The starting design is a 69-residue minibinder that lays its first two helices against a YCII-related domain-containing protein from an Actinomycetes bacterium.

Target: MAQFLLSVHAVAGNPPPSMAVIEQMYADVGSFNTDLMAAGSFVFGGGLQPANESTVVDATGDQPTVRDGVRTTGPETLGGFWVIDVADPDTAQQWAIRASRACAGPIEVRPFQPEA

Starting binder: SKEKIDLGPLIMSMPFQADFVLSPEEDKEFLSLLREGMETGNYDKLIEFLSNQPALRPYADGLRRWREQ

This is the structural model for those sequences.
């Protein structure tokens, strides 16, 4: 068994989808979550608060610093994610294909390091 | 200039969270109020709805800031 992070990113400045797309996305993500849980593959997941609620904390200098915003540059910010526990990377990819269709966007699949 | 509203994280947060997201009835209300906002440009009712949900209050605050531009 191995764990994978499936990530959804929001892109700043993109127009919202149509309501028809949003309603289909809710149904499809709901079905995805139900099936992921029924398969015993769901570990944890959720949607994040808006990116502007983030702070960046850096204590590597003489005194800690805290600034508003996200750590990365560019227009993409992490919006939501799933952590899944599956037999192999091919199974993770199959879940990610379905998640990408449900979210109408790319899904980043990142394997976790194995537990010691 | 007025920054575009970013509804993406709000739209995604509702189906992901098991314990802190709306009931099925509240999901329907959310989608109805979101539709009204997107069709009319007036998000006042959506803002009020989100303000009454502690986990979603930051999205209400964001929409208020957008409105006040």
């Amino acid at each position: 068994m191995a764990q994978f992070l499936l990530s959804v990113h929001a892109v700043a400045g993109n127009p919202p989808p149509s309501m028809a797309v949003i309603e289909q996305m809710y149904a499809d993500v709901g079905s995805f979550n139900t099936d992921l849980m029924a398969a015993g593959s769901f570990v944890f997941g959720g949607g994040l608060q808006p990116a502007n609620e983030s702070t960046v904390v850096d204590a590597t200098g003489d005194q800690p610093t805290v600034r508003d915003g996200v750590r990365t540059t560019g227009p993409e910010t992490l919006g939501g994610f799933w952590v899944i526990d599956v037999a192999d990377p091919d199974t993770a990819q199959q879940w990610a294909i379905r998640a990408s269709r449900a979210c109408a966007g790319p899904i980043e699949v990142r394997p976790f390091q194995p537990e010691a | 200039s007025k920054e575009k509203i970013d509804l993406g994280p709000l739209i995604m947060s509702m189906p992901f969270q098991a314990d802190f997201v709306l009931s099925p009835e509240e999901d329907k209300e959310f989608l109805s109020l979101l539709r009204e906002g997107m069709e009319t440009g007036n998000y006042d009712k959506l803002i009020e709805f989100l303000s009454n949900q502690p986990a979603l209050r930051p999205y209400a605050d964001g929409l208020r800031r957008w409105r006040e531009q």

The binder's first helix reaches from the target's Pro16 loop to the strands bearing Gly46, Gly47 and Trp82. Its second covers the target helix carrying Met19, Ile22, Glu23 and Tyr26, and its fourth rests near the target's Gln49 and Glu53. All structures and binding effects described here are computed, not measured.

How does L10F/L34Q/R35E affect recognition of the target? Predicted recognition suffers badly, and the starting design remains the running best. Binder Leu10 has no lasting contact, but Leu34 lies against the target's Met19 and Ile22, and Arg35 pairs with its Glu23. The variant has no reliable pose to inspect. A polar group on a greasy patch and an acid facing an acid are both plausible causes.

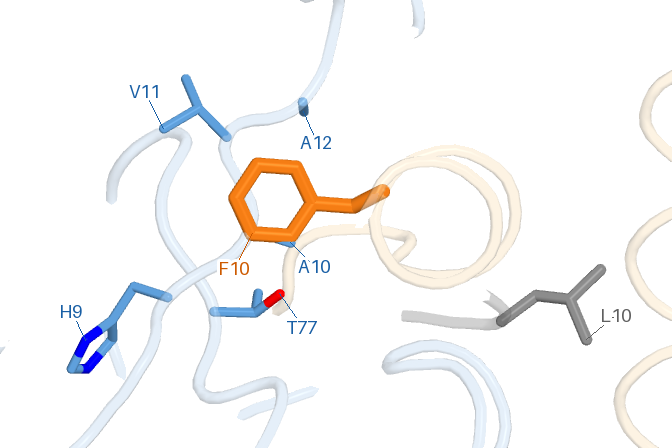
L10F, with the variant laid onto the earlier pose near target Ala10, Val11 and Ala12; in close-ups the old side chain is gray, the new one orange and target residues blue. Here and below, any dashes link polar atoms that lie close in one sampled model; some don't hold up in repeat predictions, and the text doesn't count them.

Does M38Y/Y59F gain or lose affinity? It gains predicted affinity and becomes the running best. In the binder's second helix, Tyr38 keeps methionine's contacts with target Met19 and Ile22 and adds a hydrogen bond to the Pro17 backbone. In the fourth, Phe59 gives up a bond to the target's Leu48 backbone but stays against Gln49 and Pro50. Tyrosine's ring and hydroxyl may suit a spot where greasy side chains meet exposed backbone, though either replacement could be responsible.

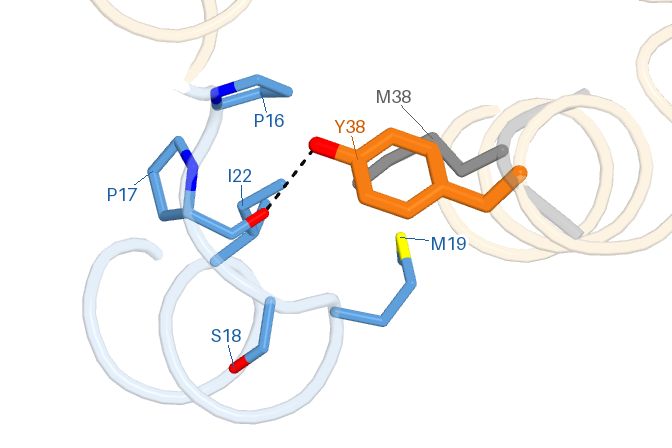
M38Y beside target Pro16, Pro17, Ser18, Met19 and Ile22.

Does Q17T/G62N reduce affinity? No, it raises the predicted affinity, and both replacements carry forward. Binder Gln17 only grazes target Gly47, and threonine makes no lasting contact. Asn62 gives the binder's fourth helix an amide that hydrogen-bonds to target Gln49, where glycine offers no side chain. The pose also shifts, letting binder Ser13 bond to the target's Gly47 backbone, so the benefit may be spread around.

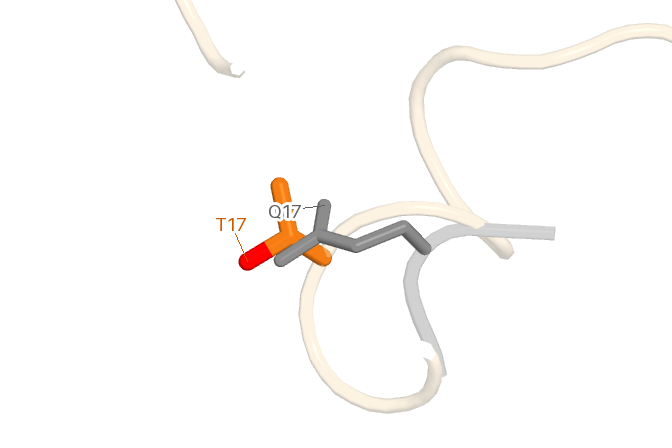
Q17T, with the old binder laid onto the new pose and no target residue close enough to draw.

Would L7Y/D27I/Y38I/N62Q bind better or worse than the running best? Far worse, by prediction, so it is dropped. The binder loses hydrogen bonds from Asp27 to target Tyr26, from Tyr38 to the Pro17 backbone and from Asn62 to Gln49. Isoleucine cannot supply such bonds, and the longer Gln62 rests on target Pro50 instead. The pose shifts, with binder Tyr7 meeting target Pro16 rather than Ile22. The lost bonds probably matter, but their shares are unknown.

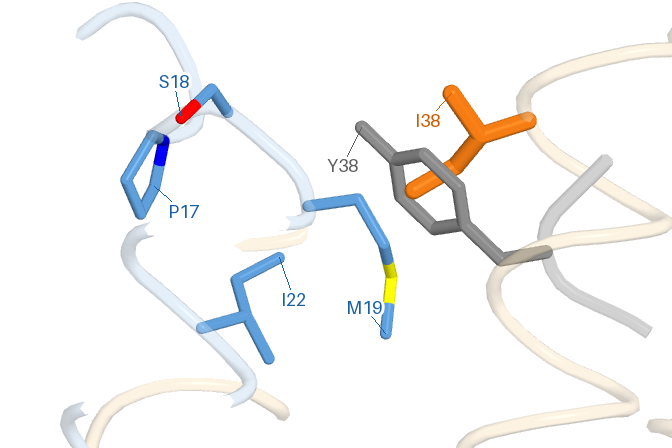
Y38I beside target Pro17, Ser18, Met19 and Ile22.

Does P9A/P15V/W66Y sacrifice binding strength? No, predicted strength improves, making this the running best. Binder position 15 moves from target Tyr26 and Val29 to Ile22 and Tyr26. Ala9 and Tyr66 both lose touch with target Pro50, and the bond from binder Trp66 to target Glu53 disappears. In the shifted pose, binder Asp6 bonds to the target's Gly13 backbone and Met12 meets Pro17. Proline cannot donate a backbone hydrogen bond, so removing two may let the first helix settle better.

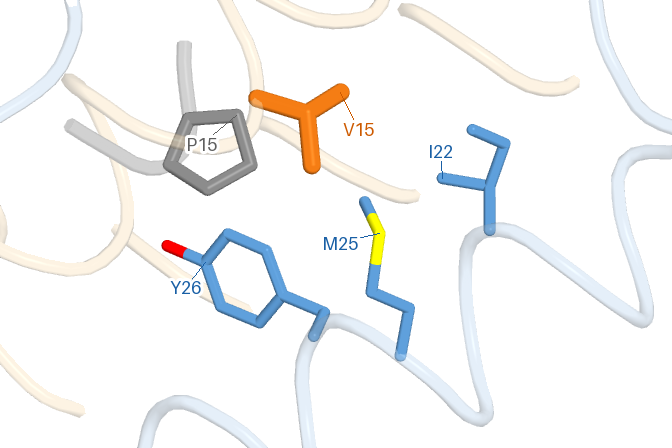
P15V, with the old binder laid onto the new pose, beside target Ile22, Met25 and Tyr26.

After S13A/P58R, does the binder attach better than before? No, it is expected to attach about as before, and the running best stands. In the first helix, Ala13 lacks the hydroxyl that bonds serine to the target's Leu48 backbone. In the fourth, Arg58 adds a salt bridge to target Glu53. The changes may cancel, or both may count for little.

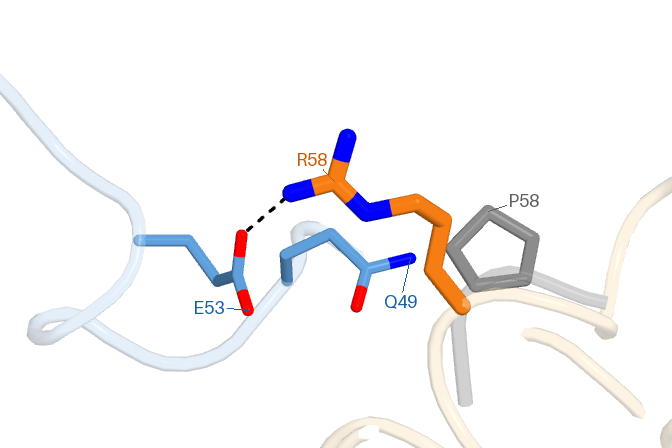
P58R beside target Gln49 and Glu53.

What does D6E/L22F/R65K do for recognition? Predicted recognition looks essentially the same, and none is kept. In the binder's loops, Glu6 preserves the bond to the target's Gly13 backbone and adds contact with Ala12, while Phe22, like leucine, only brushes Tyr26. Binder Lys65 loses arginine's salt bridge to target Glu53, suggesting that this pairing is dispensable.

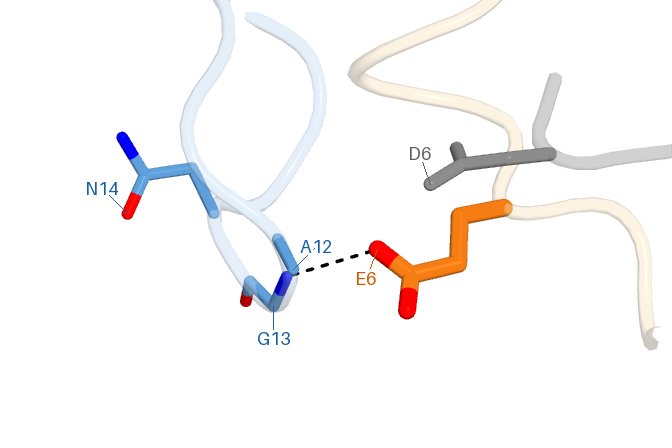
D6E beside target Ala12, Gly13 and Asn14.

Is affinity gained or lost with S1K/I5S/L31I/N62S? Neither; computed affinity is about unchanged, so the running best holds. Binder positions 1 and 5 hardly engage the target either way. Ile31, still a branched hydrophobe, keeps the second helix on target Met19 and Tyr26 and also reaches Glu23. The shorter Ser62 forfeits the bond that Asn62 now makes to target Glu53, without evident cost.

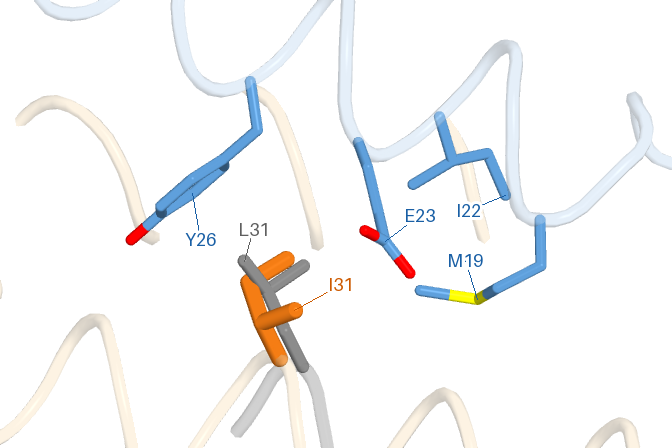
L31I beside target Met19, Ile22, Glu23 and Tyr26.

Does F20I/F30N lower affinity? Yes, predicted affinity falls sharply, and the variant is discarded. From the binder's first helix, Phe20 spreads over target Asn33, Phe42, Gly45, Gly46 and Trp82; isoleucine scarcely reaches that surface. Glycines leave a strand's backbone uncovered, which likely suits a broad, flat ring. Meanwhile binder Asn30 trades phenylalanine's packing on target Tyr26 for a hydrogen bond, so either lost ring could be to blame.

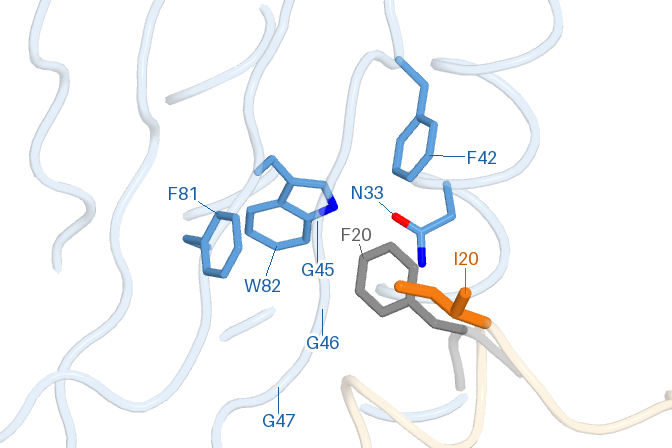
F20I beside target Asn33, Phe42, Gly45, Gly46 and Trp82.

Would S1R/D19L/D27N/L34Q bind more or less tightly than the running best? Much less tightly in the prediction, and it goes no further. Binder position 1 stays out of contact. Leu19 still touches target Tyr26 and Val29 but loses aspartate's bond to the Gly30 backbone. Binder Asn27 fails to keep the bond to target Tyr26, and Gln34 holds Met19 but not Ile22. Glutamine at 34 again accompanies a large loss, hinting that this site prefers a nonpolar side chain.

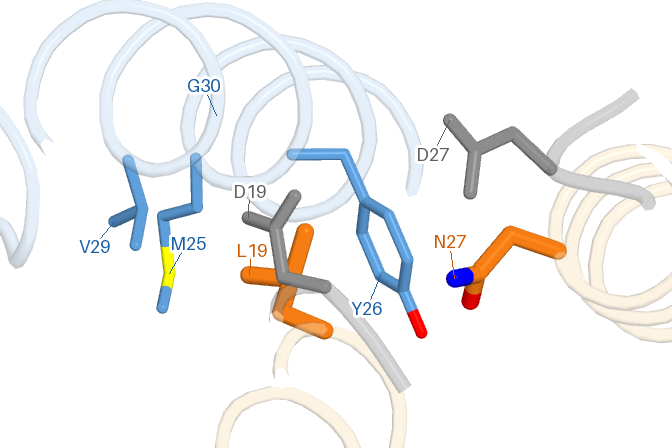
D19L and D27N beside target Met25, Tyr26, Val29 and Gly30.

Does S13D/F16L cost binding strength? No, predicted strength is preserved, though the running best stays. Binder Phe16 covers target Val8, Gly46, Gly47, Gly80 and Trp82, whereas leucine retains only Val8. Asp13 also loses serine's bond to the target's Leu48 backbone. Binder Thr17 picks up that bond and meets target Gly47, which may compensate. A large footprint need not make a residue irreplaceable.

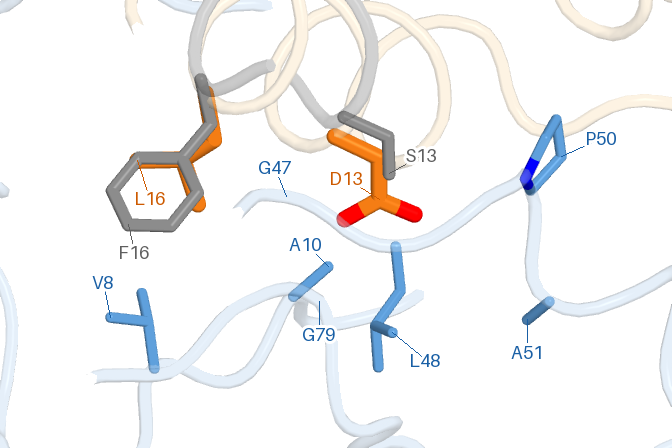
F16L and S13D near target Val8, Gly47, Leu48 and Pro50.

With K2R/I11D/D27E/L31M, does the binder attach any better? No, it is predicted to attach far less well, and nothing carries forward. Binder Arg2 loses lysine's salt bridge to target Asp68, and Asp11 abandons isoleucine's contact with Pro16. In the second helix, Glu27 misses the bond to target Tyr26, Met31 leaves Met19, and the whole pose shifts. A charge on the first helix's greasy face may be costly, as may another change to Asp27.

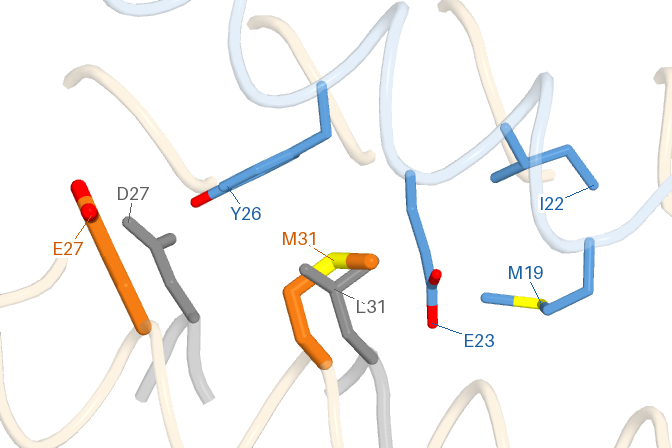
L31M and D27E beside target Met19, Ile22, Glu23 and Tyr26.

How is recognition affected by V15F/D19K/L22E? Predicted recognition suffers greatly, so the running best is retained. Binder Phe15 adds target Met25 and Val29 to valine's contacts, but Lys19 loses aspartate's hold on Tyr26, Val29 and Gly30, and Glu22 no longer brushes Tyr26. Binder Phe20 also slips off target Trp82. Perhaps the larger side chains crowd the first helix against the target's helix.

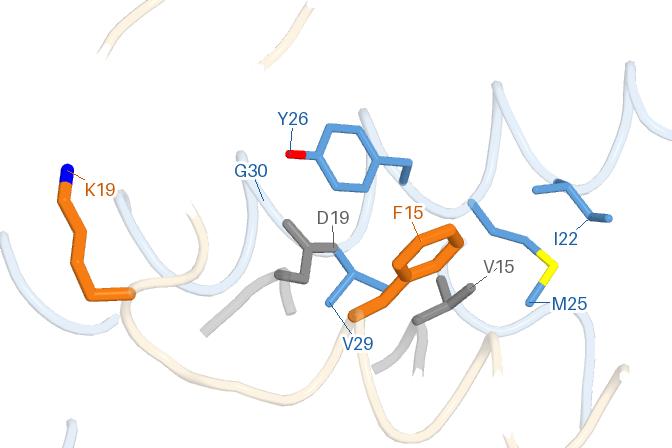
V15F and D19K beside target Ile22, Met25, Tyr26, Val29 and Gly30.

Does affinity rise or fall with T17Q/D19A/L34V/P58A? Predicted affinity rises, and the variant becomes the running best. The restored binder Gln17 now bonds to the target's Gly47 backbone. Ala19 keeps contact with target Tyr26 and Val29 without the Gly30 bond, Val34 stays on Met19 alone, and Ala58 stays on Gln49. Binder Phe16 gains target Phe81 and Cys103. No replacement is isolated, but the earlier losses at binder positions 19 and 34 now seem likelier to reflect bulk and polarity, respectively, than the missing contacts.

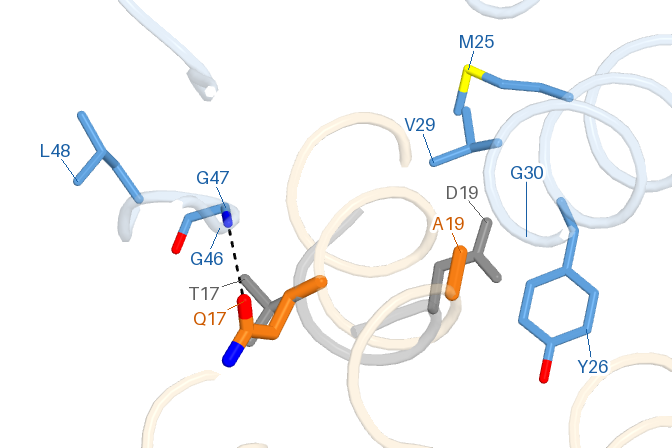
D19A and T17Q near target Tyr26, Val29, Gly30, Gly47 and Leu48.

Does M12L/A58N weaken binding? No, it leaves computed binding about as it is, and neither replacement is adopted. Binder Leu12 covers target Pro17 and Met25 as methionine does, and Asn58 rests on Gln49 as alanine does. Position 12 seems content with either hydrophobe, and position 58 tolerates varied chemistry.

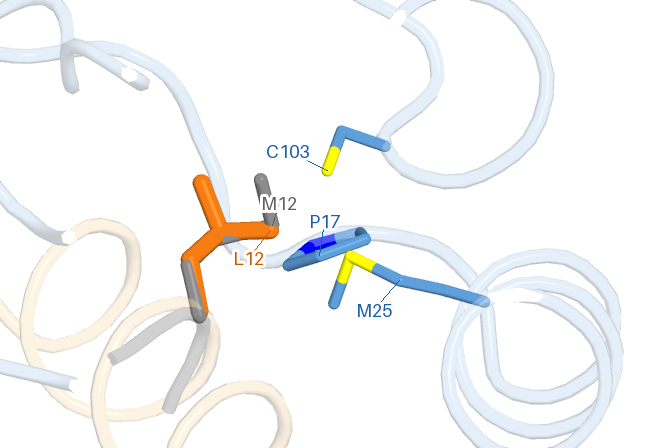
M12L beside target Pro17, Met25 and Cys103.

Would R35Y/Y38R bind better or worse than the running best? About the same, by prediction, so the running best remains. Binder Tyr35 keeps contact with target Met19 but gives up the salt bridge to Glu23. Arg38 preserves the bond to the target's Pro17 backbone while its packing moves to Pro16. A long hydrogen-bond donor may therefore matter more at 38 than a ring.

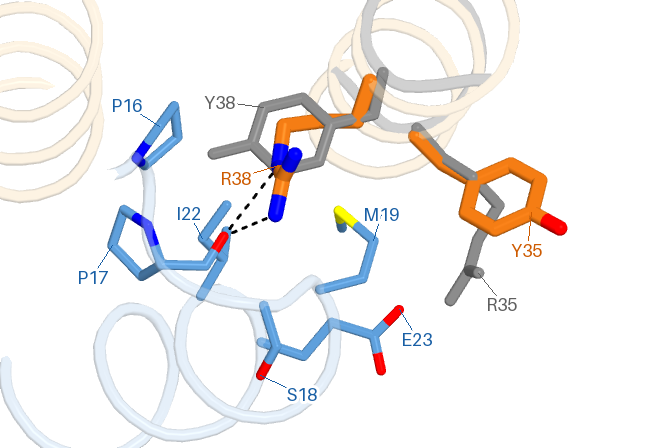
Y38R and R35Y near target Pro16, Pro17, Met19 and Glu23.

Does F20Q/L31S give up binding strength? Yes, predicted strength drops, and the variant is set aside. Binder Gln20 bonds to the target's Gly46 backbone but loses phenylalanine's broad packing. The small, polar Ser31 hardly reaches target Met19 and Tyr26, which leucine covers. A new hydrogen bond apparently cannot repay the hydrophobic contact lost across these sites.

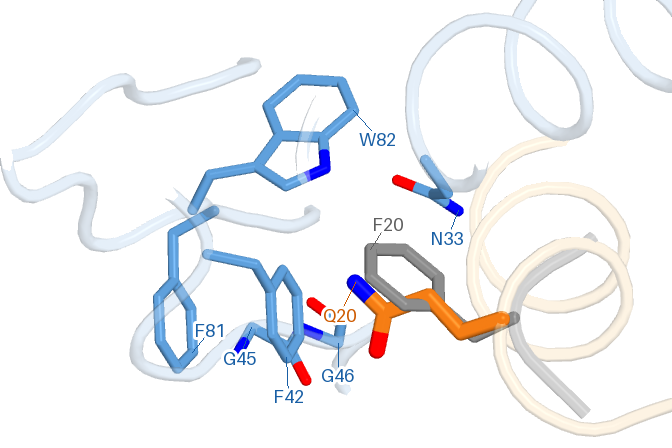
F20Q beside target Asn33, Phe42, Gly45, Gly46 and Trp82.

The best design overall is the one formed by T17Q/D19A/L34V/P58A. It has a confidently modelled interface, is predicted to bind far better than the start, and differs from it by P9A/P15V/D19A/L34V/M38Y/P58A/Y59F/G62N/W66Y.

Final binder: SKEKIDLGALIMSMVFQAAFVLSPEEDKEFLSLVREGYETGNYDKLIEFLSNQPALRAFADNLRRYREQ

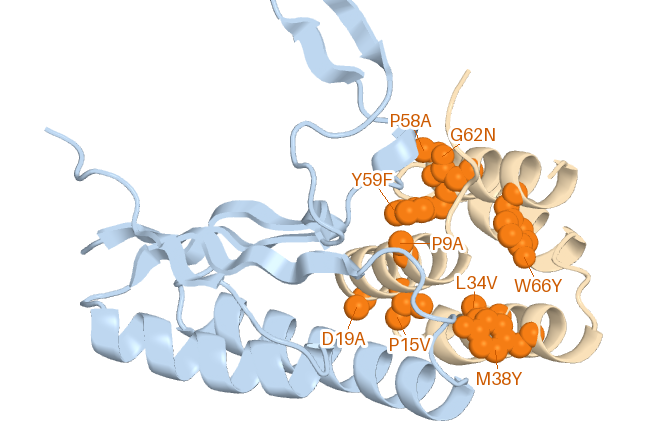
The final complex, with the target pale blue, the binder pale orange and side chains that differ from the start as orange spheres.

What does this target want? Replacements always come in groups here, so each preference is an inference. On the target's glycine-rich strand surface, the predictions favor an aromatic ring at binder position 20, with phenylalanine or leucine at 16. Against the target helix from Met19 to Val29, they favor compact nonpolar residues at binder positions 15 and 19 and hydrophobes at 11, 30, 31 and 34. They also favor binder Asp27 bonding to target Tyr26, and a long donor at 38 reaching the target's Pro17 backbone.

Contacts with the target's Gln49 and Glu53 look more forgiving, and the salt bridges appear optional. The predictions argue against prolines in the binder's first helix, bulk at 15 and 19, polar residues on its hydrophobic face, and giving up Phe20 or Asp27.